Replacements in an antibody Fv directed at a LytTR family regulator

Target, a LytTR family transcriptional regulator from Oenococcus sicerae (possibly a single domain): MKIEFQKNLQLADDEISIVVQAAKKTLEVSHLIDYLAKFGQNHADILPIKSDDRILMVRAATIIKVEVGRNSLMVYSTQDNFSVNERLYKFKERFDQDNFIQISKSTMINIDHLLSLEDSFSGTMTAILTGQIKANVSRKYLADLAKRLGL

Starting Fv: VH: EVQLVESGGALVQPGRSLRLSCAASGFTLSDYIMHWVRQAPGKGLEWVSGIGSRIPLTGYADSVKGRFTISRDNAKNSLYLQVNSLRAEDTALYYCVKINIEKLPGGPRVFVMDYWGQGTLVTVSS VL: DIVMTQFPLSLPVTPGEPASISCRSSQSLVDVDGDNDLDWYLQKPGQSPQLLIYLASDRFSGVPDRFSGSGSGTDFTLKISRVEAEDVGVYYCMQTYRGPTFGQGTRLEIK

Folding the sequences together gives this model.
Amino acid sequence: MKIEFQKNLQLADDEISIVVQAAKKTLEVSHLIDYLAKFGQNHADILPIKSDDRILMVRAATIIKVEVGRNSLMVYSTQDNFSVNERLYKFKERFDQDNFIQISKSTMINIDHLLSLEDSFSGTMTAILTGQIKANVSRKYLADLAKRLGL
Amino acid sequence: EVQLVESGGALVQPGRSLRLSCAASGFTLSDYIMHWVRQAPGKGLEWVSGIGSRIPLTGYADSVKGRFTISRDNAKNSLYLQVNSLRAEDTALYYCVKINIEKLPGGPRVFVMDYWGQGTLVTVSS
Amino acid sequence: DIVMTQFPLSLPVTPGEPASISCRSSQSLVDVDGDNDLDWYLQKPGQSPQLLIYLASDRFSGVPDRFSGSGSGTDFTLKISRVEAEDVGVYYCMQTYRGPTFGQGTRLEIK
Repeated sequence: MKIEFQKNLQLADDEISIVVQAAKKTLEVSHLIDYLAKFGQNHADILPIKSDDRILMVRAATIIKVEVGRNSLMVYSTQDNFSVNERLYKFKERFDQDNFIQISKSTMINIDHLLSLEDSFSGTMTAILTGQIKANVSRKYLADLAKRLGL
Repeated sequence: EVQLVESGGALVQPGRSLRLSCAASGFTLSDYIMHWVRQAPGKGLEWVSGIGSRIPLTGYADSVKGRFTISRDNAKNSLYLQVNSLRAEDTALYYCVKINIEKLPGGPRVFVMDYWGQGTLVTVSS
Repeated sequence: DIVMTQFPLSLPVTPGEPASISCRSSQSLVDVDGDNDLDWYLQKPGQSPQLLIYLASDRFSGVPDRFSGSGSGTDFTLKISRVEAEDVGVYYCMQTYRGPTFGQGTRLEIK
């Protein structure tokens, strides 16, 4: 097994990208991928994210929004957007910090990236996030968001 | 026991100003979103203004924007509506409304206009 | 603003018979989760308004089973399965999808 460090300046300072290369995906390769995916679970600020045959080590602070797609989650970050084959409630459990809040059945946001809320005193609101990303807050989730923000 | 007691309504000439008050008891007013809703005599209901709980985020109906100002005094546990440049169409009974949370089966929580005061009457007449 | 239109404006009913009140919005009230942001109120004679139904179909605590709400998008209905004398008053629909607006009201009266 060969292990190399490669400098990649497009990554954030505490972001790690791991690529496992093999002739085929054996049971041993799958065990290694599972082991690497668990590595970051002891560090609340770093999330190991499986994407195809890669594991992305992503800082929680760079995540802006997570949306349910057709067959996967779409993660919006300050660096890149990527998909995750995981249910939203499972993905949310991986966060140790209370910076992430669900705002609808299909969407979770990082409050540290919340810039503004539009449509005051509506039963629904639009959250404006970092990078002009928008997210719709549904009526069943608005009360919890408002409580968290002191509204 | 929750109570909302509105006051400050009067008979006034067009162009005058009033300050409407709503004294709250039985709860801490700053923990809740509060609204003003009015009803012209023999007419329907019209939302006027709202104020957020701890952060005083405010909103206004287009018909009163720029003329009315909602505020609160947490030490007096009271809500206010400053009504300026009054017009005949502002003649109404003004209700103070407490926004509460209704819990749904399965855990979701929604804001509802739960508790209304008795109202204070503003009459604008020359 | 979202315009709310009620039909009929006056509804005379014989006690024990059903009643139906329609509400139409100028735009859809469906949120991202598919829920309808439409509430129903009753103002009995000489009283402040009381909440009956929220989210188009959910009964508020203490509201009798004879009250039900239905509809989606722009068209909503409040039904009373058997009208009682205490049901007399003015019924309002209200949207809170944007800044709140009320319908003009439906006066329910006993014949």

Numbering is sequential along each chain. Binder residues are marked VH or VL, and unmarked residues belong to the target. The site spans the Asp119–Thr124 loop, the Asn136–Leu151 stretch, and nearby Ser104, Lys105 and Met125. VH Ile33 and VH Leu57 rest against Phe121, and CDR-H3 lies along the helix beginning at Arg139. Aspartates of CDR-L1 pair with Arg139 and Lys140, while CDR-L3 hydrogen-bonds to Gly123 and Thr124.

All structures and changes in binding described here are computed, not measured. Each candidate is compared with the template, the best design so far, initially the starting Fv.

1. VH T58N + VL G99I makes the modelled interaction much weaker. VH residue 58 grazes Phe121 before and after, while VL Ile99 keeps the glycine's faint contact with Ser122 but not with Phe121. These small differences do not explain the loss.

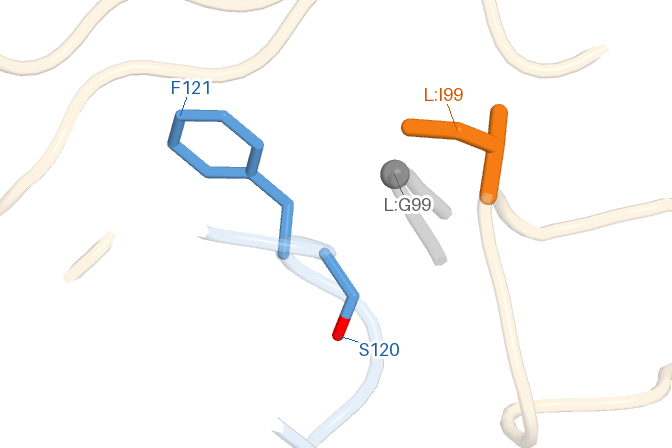
VL G99I beside Ser120 and Phe121, with the old side chain gray, the new one orange and target residues blue. Dashes in these pictures mark polar contacts in a single prediction; the discussion ignores those that don't recur across predictions.

2. With VH G52E + VL D31L, the modelled interaction is far weaker. No reliable pose emerges. In the template, VH Gly52 lies near Phe121, and VL Asp31 contacts Ser138 and hydrogen-bonds to the Arg139 backbone. A charge beside the aromatic ring or the loss of a polar side chain could be responsible.

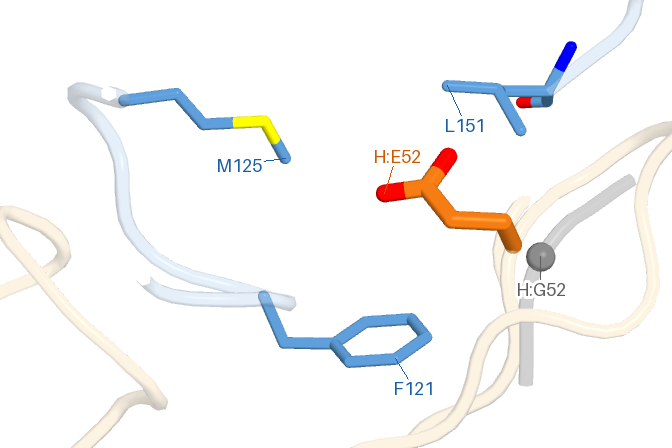
VH G52E laid onto the template's pose, with Phe121, Met125 and Leu151.

3. VH R109I + VL D33F greatly weakens the modelled interaction. The candidate cannot be placed with confidence. Hydrophobic side chains cannot reproduce the salt bridge from VH Arg109 to Asp144, or the hydrogen bonds from VL Asp33 to Ser138 and the Lys105 backbone, and either loss may matter.

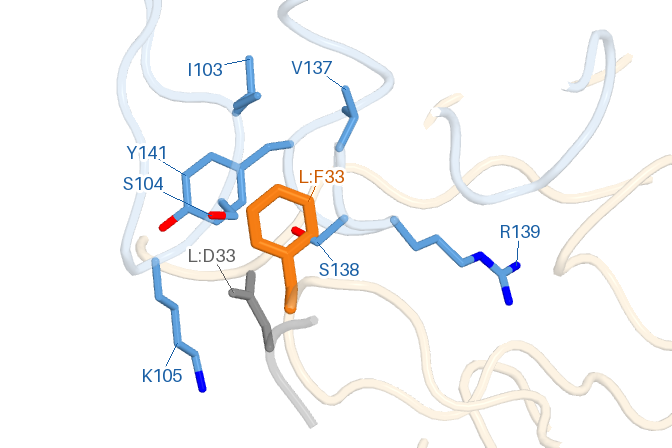
VL D33F laid onto the template's pose, with Ser104, Lys105 and Ser138.

4. For VH L57V + VL D37E, the modelled interaction gets much weaker. The pose is uncertain. Valine shortens a side chain that rests on Phe121. Glutamate keeps the charge with which VL Asp37 pairs with Arg139, but its extra length may fit poorly.

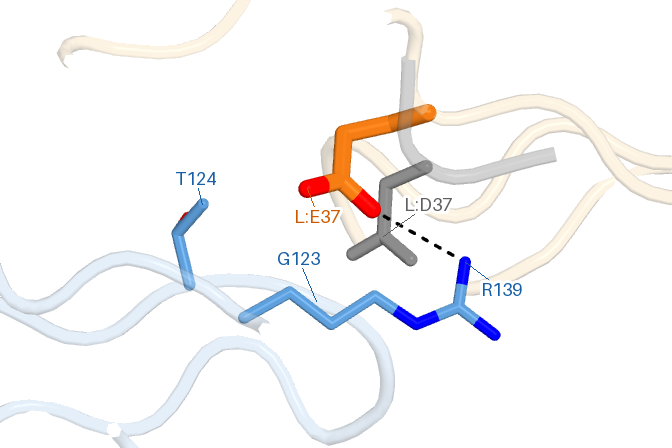
VL D37E with Gly123, Thr124 and Arg139.

5. VL D33R + VL L38F gives a far weaker modelled interaction. The Fv adopts a different pose. VL residue 33 leaves Ser104, Lys105 and Ser138 to lie against Gln97, near the like charges of Lys147 and Arg148. VL residue 38, formerly brushing Arg139, has no steady contact. Charge reversal plausibly suits this basic surface poorly.

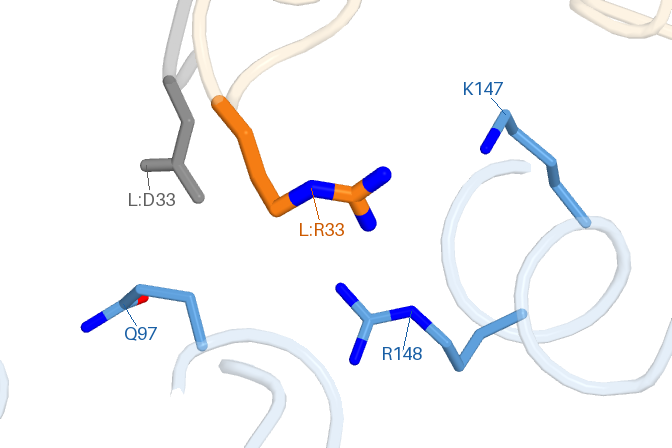
VL D33R with Gln97, Lys147 and Arg148, the old binder laid onto the new pose.

6. VH L57I + VL D37Q also leaves the modelled interaction much weaker. No dependable pose shows what becomes of the respective contacts with Phe121 and Arg139. As in candidate 4, a β-branched VH residue 57 accompanies a longer VL residue 37, so either shape could be at fault.

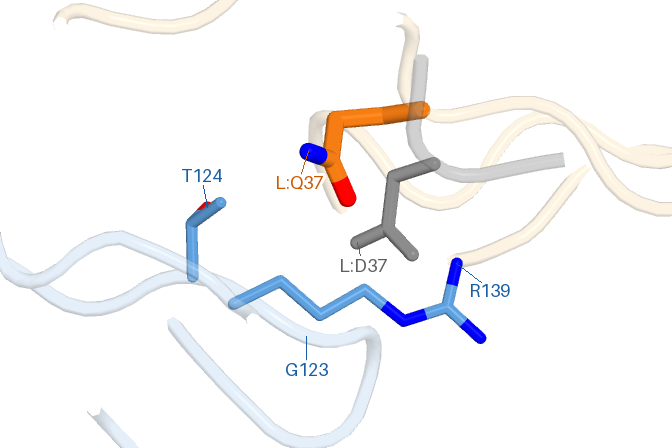
VL D37Q with Gly123, Thr124 and Arg139.

7. With VL D37N + VL Y97F, the modelled interaction gets stronger, and this candidate becomes the template. VL Asn37 stays against Arg139 without the salt bridge, suggesting that size matters more than charge here. VL Phe97 retains the tyrosine's packing and backbone hydrogen bond with Thr124. The contacts offer no clear reason for the gain.

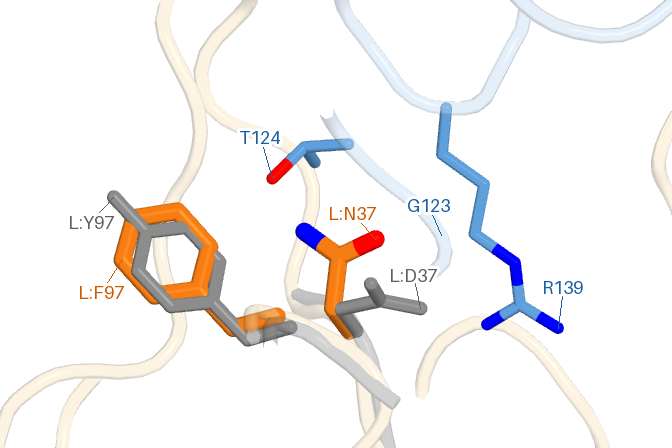
VL D37N + VL Y97F with Gly123, Thr124 and Arg139.

8. VH R109Y + VL N37D sharply weakens the modelled interaction. No trustworthy pose results. VL Asp37 merely restores the starting residue beside Arg139, so suspicion falls on losing the salt bridge from VH Arg109 to Asp144, although that effect is not isolated.

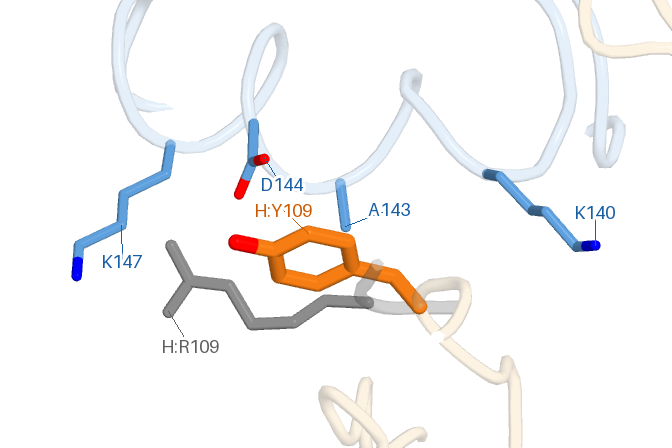
VH R109Y laid onto the template's pose, with Lys140, Ala143, Asp144 and Lys147.

9. VH G52A + VH S53A leaves the modelled interaction about the same, and the template stands. VH Ala52 fits more closely against Phe121, while VH Ala53 loses the serine's hydrogen bond to the Leu151 backbone. The gain and loss may cancel.

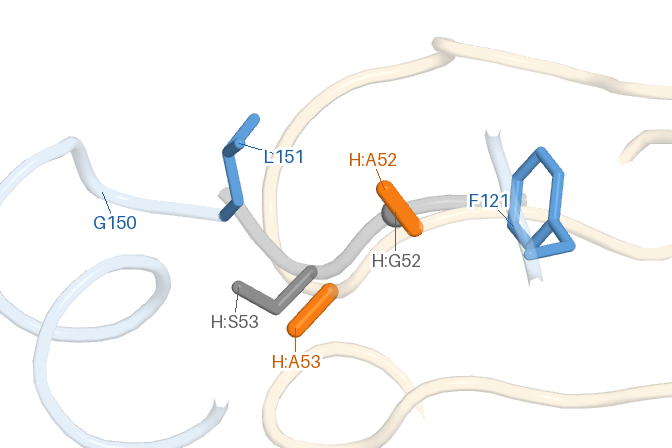
VH G52A + VH S53A with Phe121, Gly150 and Leu151.

10. After VH L57R + VL R98N, the modelled interaction is essentially unchanged, and neither replacement is kept. VL Arg98 pairs with Asp119 in the current template, whereas asparagine only skims the loop. VH Arg57, replacing a now marginal leucine, takes over that salt bridge and engages Phe121 and Leu151, but CDR-L3 loses packing at Gly123 and Thr124. This looks like an even exchange.

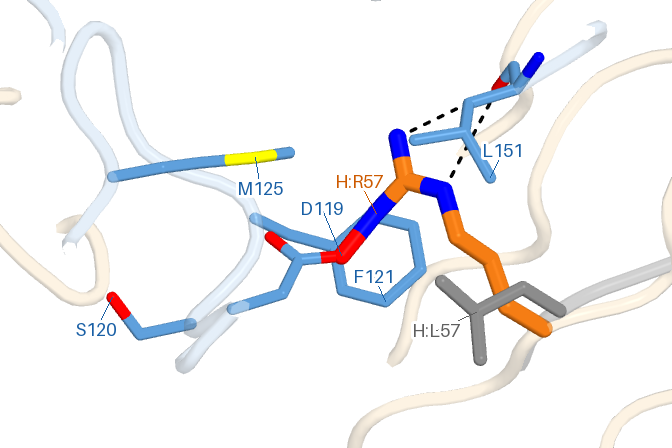
VH L57R with Asp119, Phe121 and Leu151.

11. VH G52Y + VL G99R strengthens the modelled interaction, and both replacements enter the template. Each glycine hardly reaches the target. VH Tyr52 now lies against Phe121 and Met125 and hydrogen-bonds to the Phe121 backbone, though VH His35 loses contact with that residue. VL Arg99 adds a backbone hydrogen bond to Ser122. Both may help by filling unused space around this loop.

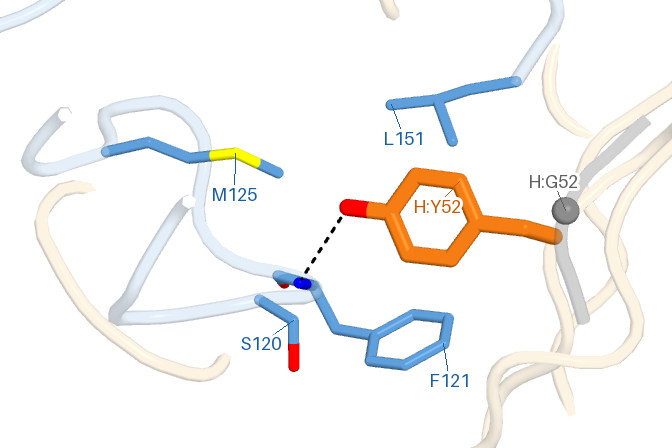
VH G52Y with Ser120, Phe121, Met125 and Leu151.

12. With VH S53K + VL D31T, the modelled interaction becomes much weaker. VH Lys53 keeps the hydrogen bond to Leu151 and adds packing there. VL Thr31 loses the aspartate's contact with Thr124 and its bond to the Arg139 backbone, and scarcely reaches Ser138. Despite some gains elsewhere, neighbouring CDR-L1 packing also loosens, making the VL replacement the likelier cause.

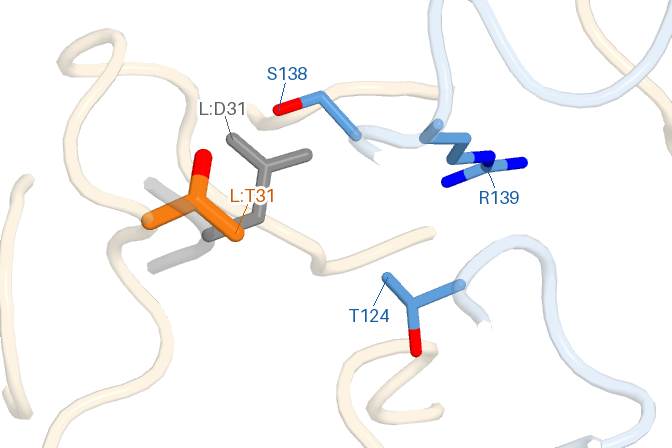
VL D31T with Thr124, Ser138 and Arg139.

13. VH R109F + VL T96A yields a weaker modelled interaction. VH Phe109 only brushes the helix, forfeiting the Asp144 salt bridge. VL Ala96 contacts Ser122 instead of Gly123 and Arg139, and hydrogen bonds from VL Asp31 and VL Arg99 disappear. Lost charge and reduced bulk may both contribute.

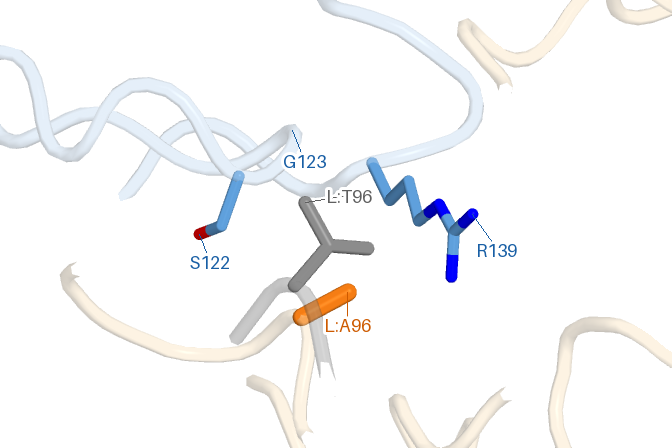
VL T96A with Ser122, Gly123 and Arg139.

14. For VH I55V + VL T96V, the modelled interaction gets stronger, giving a new template. VL Val96, shaped like threonine, preserves the backbone-to-backbone bond with Gly123 and the packing against Arg139, so the hydroxyl appears dispensable. VH residue 55, by now peripheral, remains so near Gly150. VL Arg99 gains a hydrogen bond to Ser120, which may help, while VH Leu104 leaves Lys140.

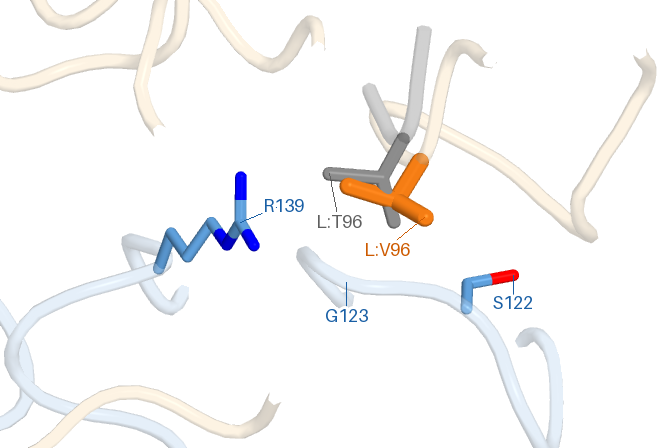
VL T96V with Ser122, Gly123 and Arg139.

15. VL L55Q + VL R98Y makes the modelled interaction far weaker. VL Gln55 keeps the leucine's contact with Arg139 and adds Lys140, while VL residue 98 is marginal before and after. VL Asp31 and VL Val32 lose packing against Thr124 and Ser138, respectively, but the contacts do not readily explain so large a decline.

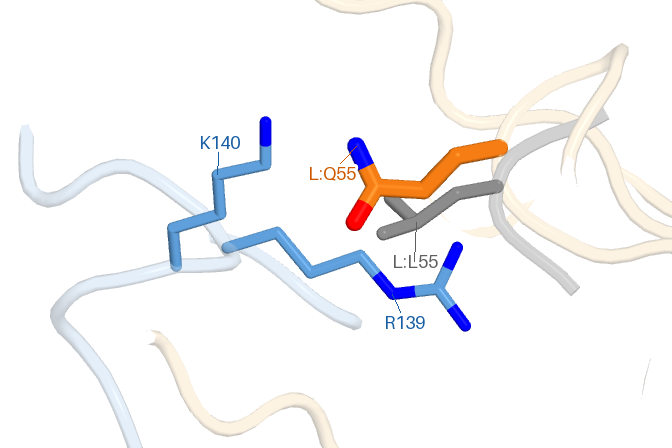
VL L55Q with Arg139 and Lys140.

16. VH F111Q + VL D31Y produces a much weaker modelled interaction. VH Gln111 retains the backbone hydrogen bond to Arg139 but loses the ring's packing against Leu142, Ala143 and Ala146. VL Tyr31 trades its Arg139 bond for bonds to Asn136 and the Met125 backbone, and VL Asn37 loses its packing against Arg139. Uncovering the hydrophobic patch and disturbing CDR-L1 are both plausible causes.

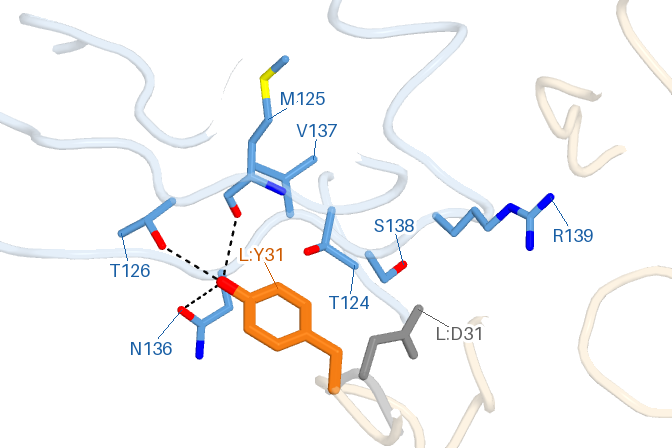
VL D31Y with Thr124, Met125, Asn136 and Arg139.

The best design is candidate 14, whose modelled interaction is much stronger than that of the starting Fv, with a confidently predicted interface. It carries VH G52Y + I55V and VL D37N + T96V + Y97F + G99R.

Final Fv: VH: EVQLVESGGALVQPGRSLRLSCAASGFTLSDYIMHWVRQAPGKGLEWVSGIYSRVPLTGYADSVKGRFTISRDNAKNSLYLQVNSLRAEDTALYYCVKINIEKLPGGPRVFVMDYWGQGTLVTVSS VL: DIVMTQFPLSLPVTPGEPASISCRSSQSLVDVDGDNNLDWYLQKPGQSPQLLIYLASDRFSGVPDRFSGSGSGTDFTLKISRVEAEDVGVYYCMQVFRRPTFGQGTRLEIK

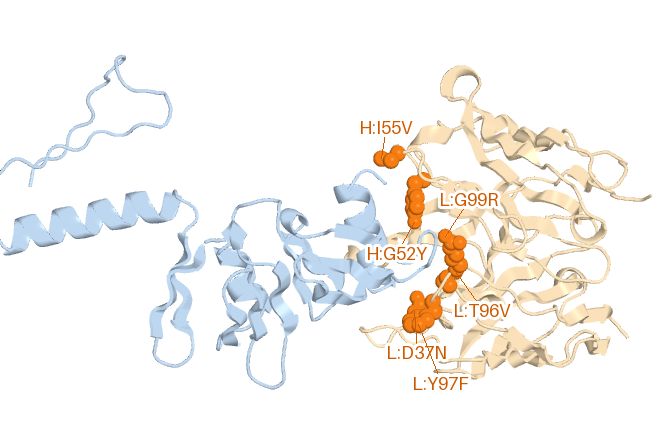
The final complex, with the target pale blue, the binder pale orange and side chains that differ from the start as orange spheres.

Because replacements come in pairs, preferences at single positions are inferences. Around Ser138, Arg139 and Lys140, the predictions favor short polar or acidic side chains: VL Asp31, VL Asp33, VL Asp35 and VL Asp39, with neutral VL Asn37. Along the helix, they favor hydrophobic packing from VH Val110, VH Phe111 and VL Leu55, and a positive VH Arg109 opposite Asp144. At the Phe121 loop, they favor aromatic VH Tyr52 and VL Phe97, β-branched VL Val96, and VL Arg99, which pairs with Asp119 in the final model. They argue against replacing VL Asp31 or VL Asp33, lengthening VL residue 37, shrinking VL residue 96, placing an acid at VH residue 52, or removing the charge of VH Arg109 or the ring of VH Phe111.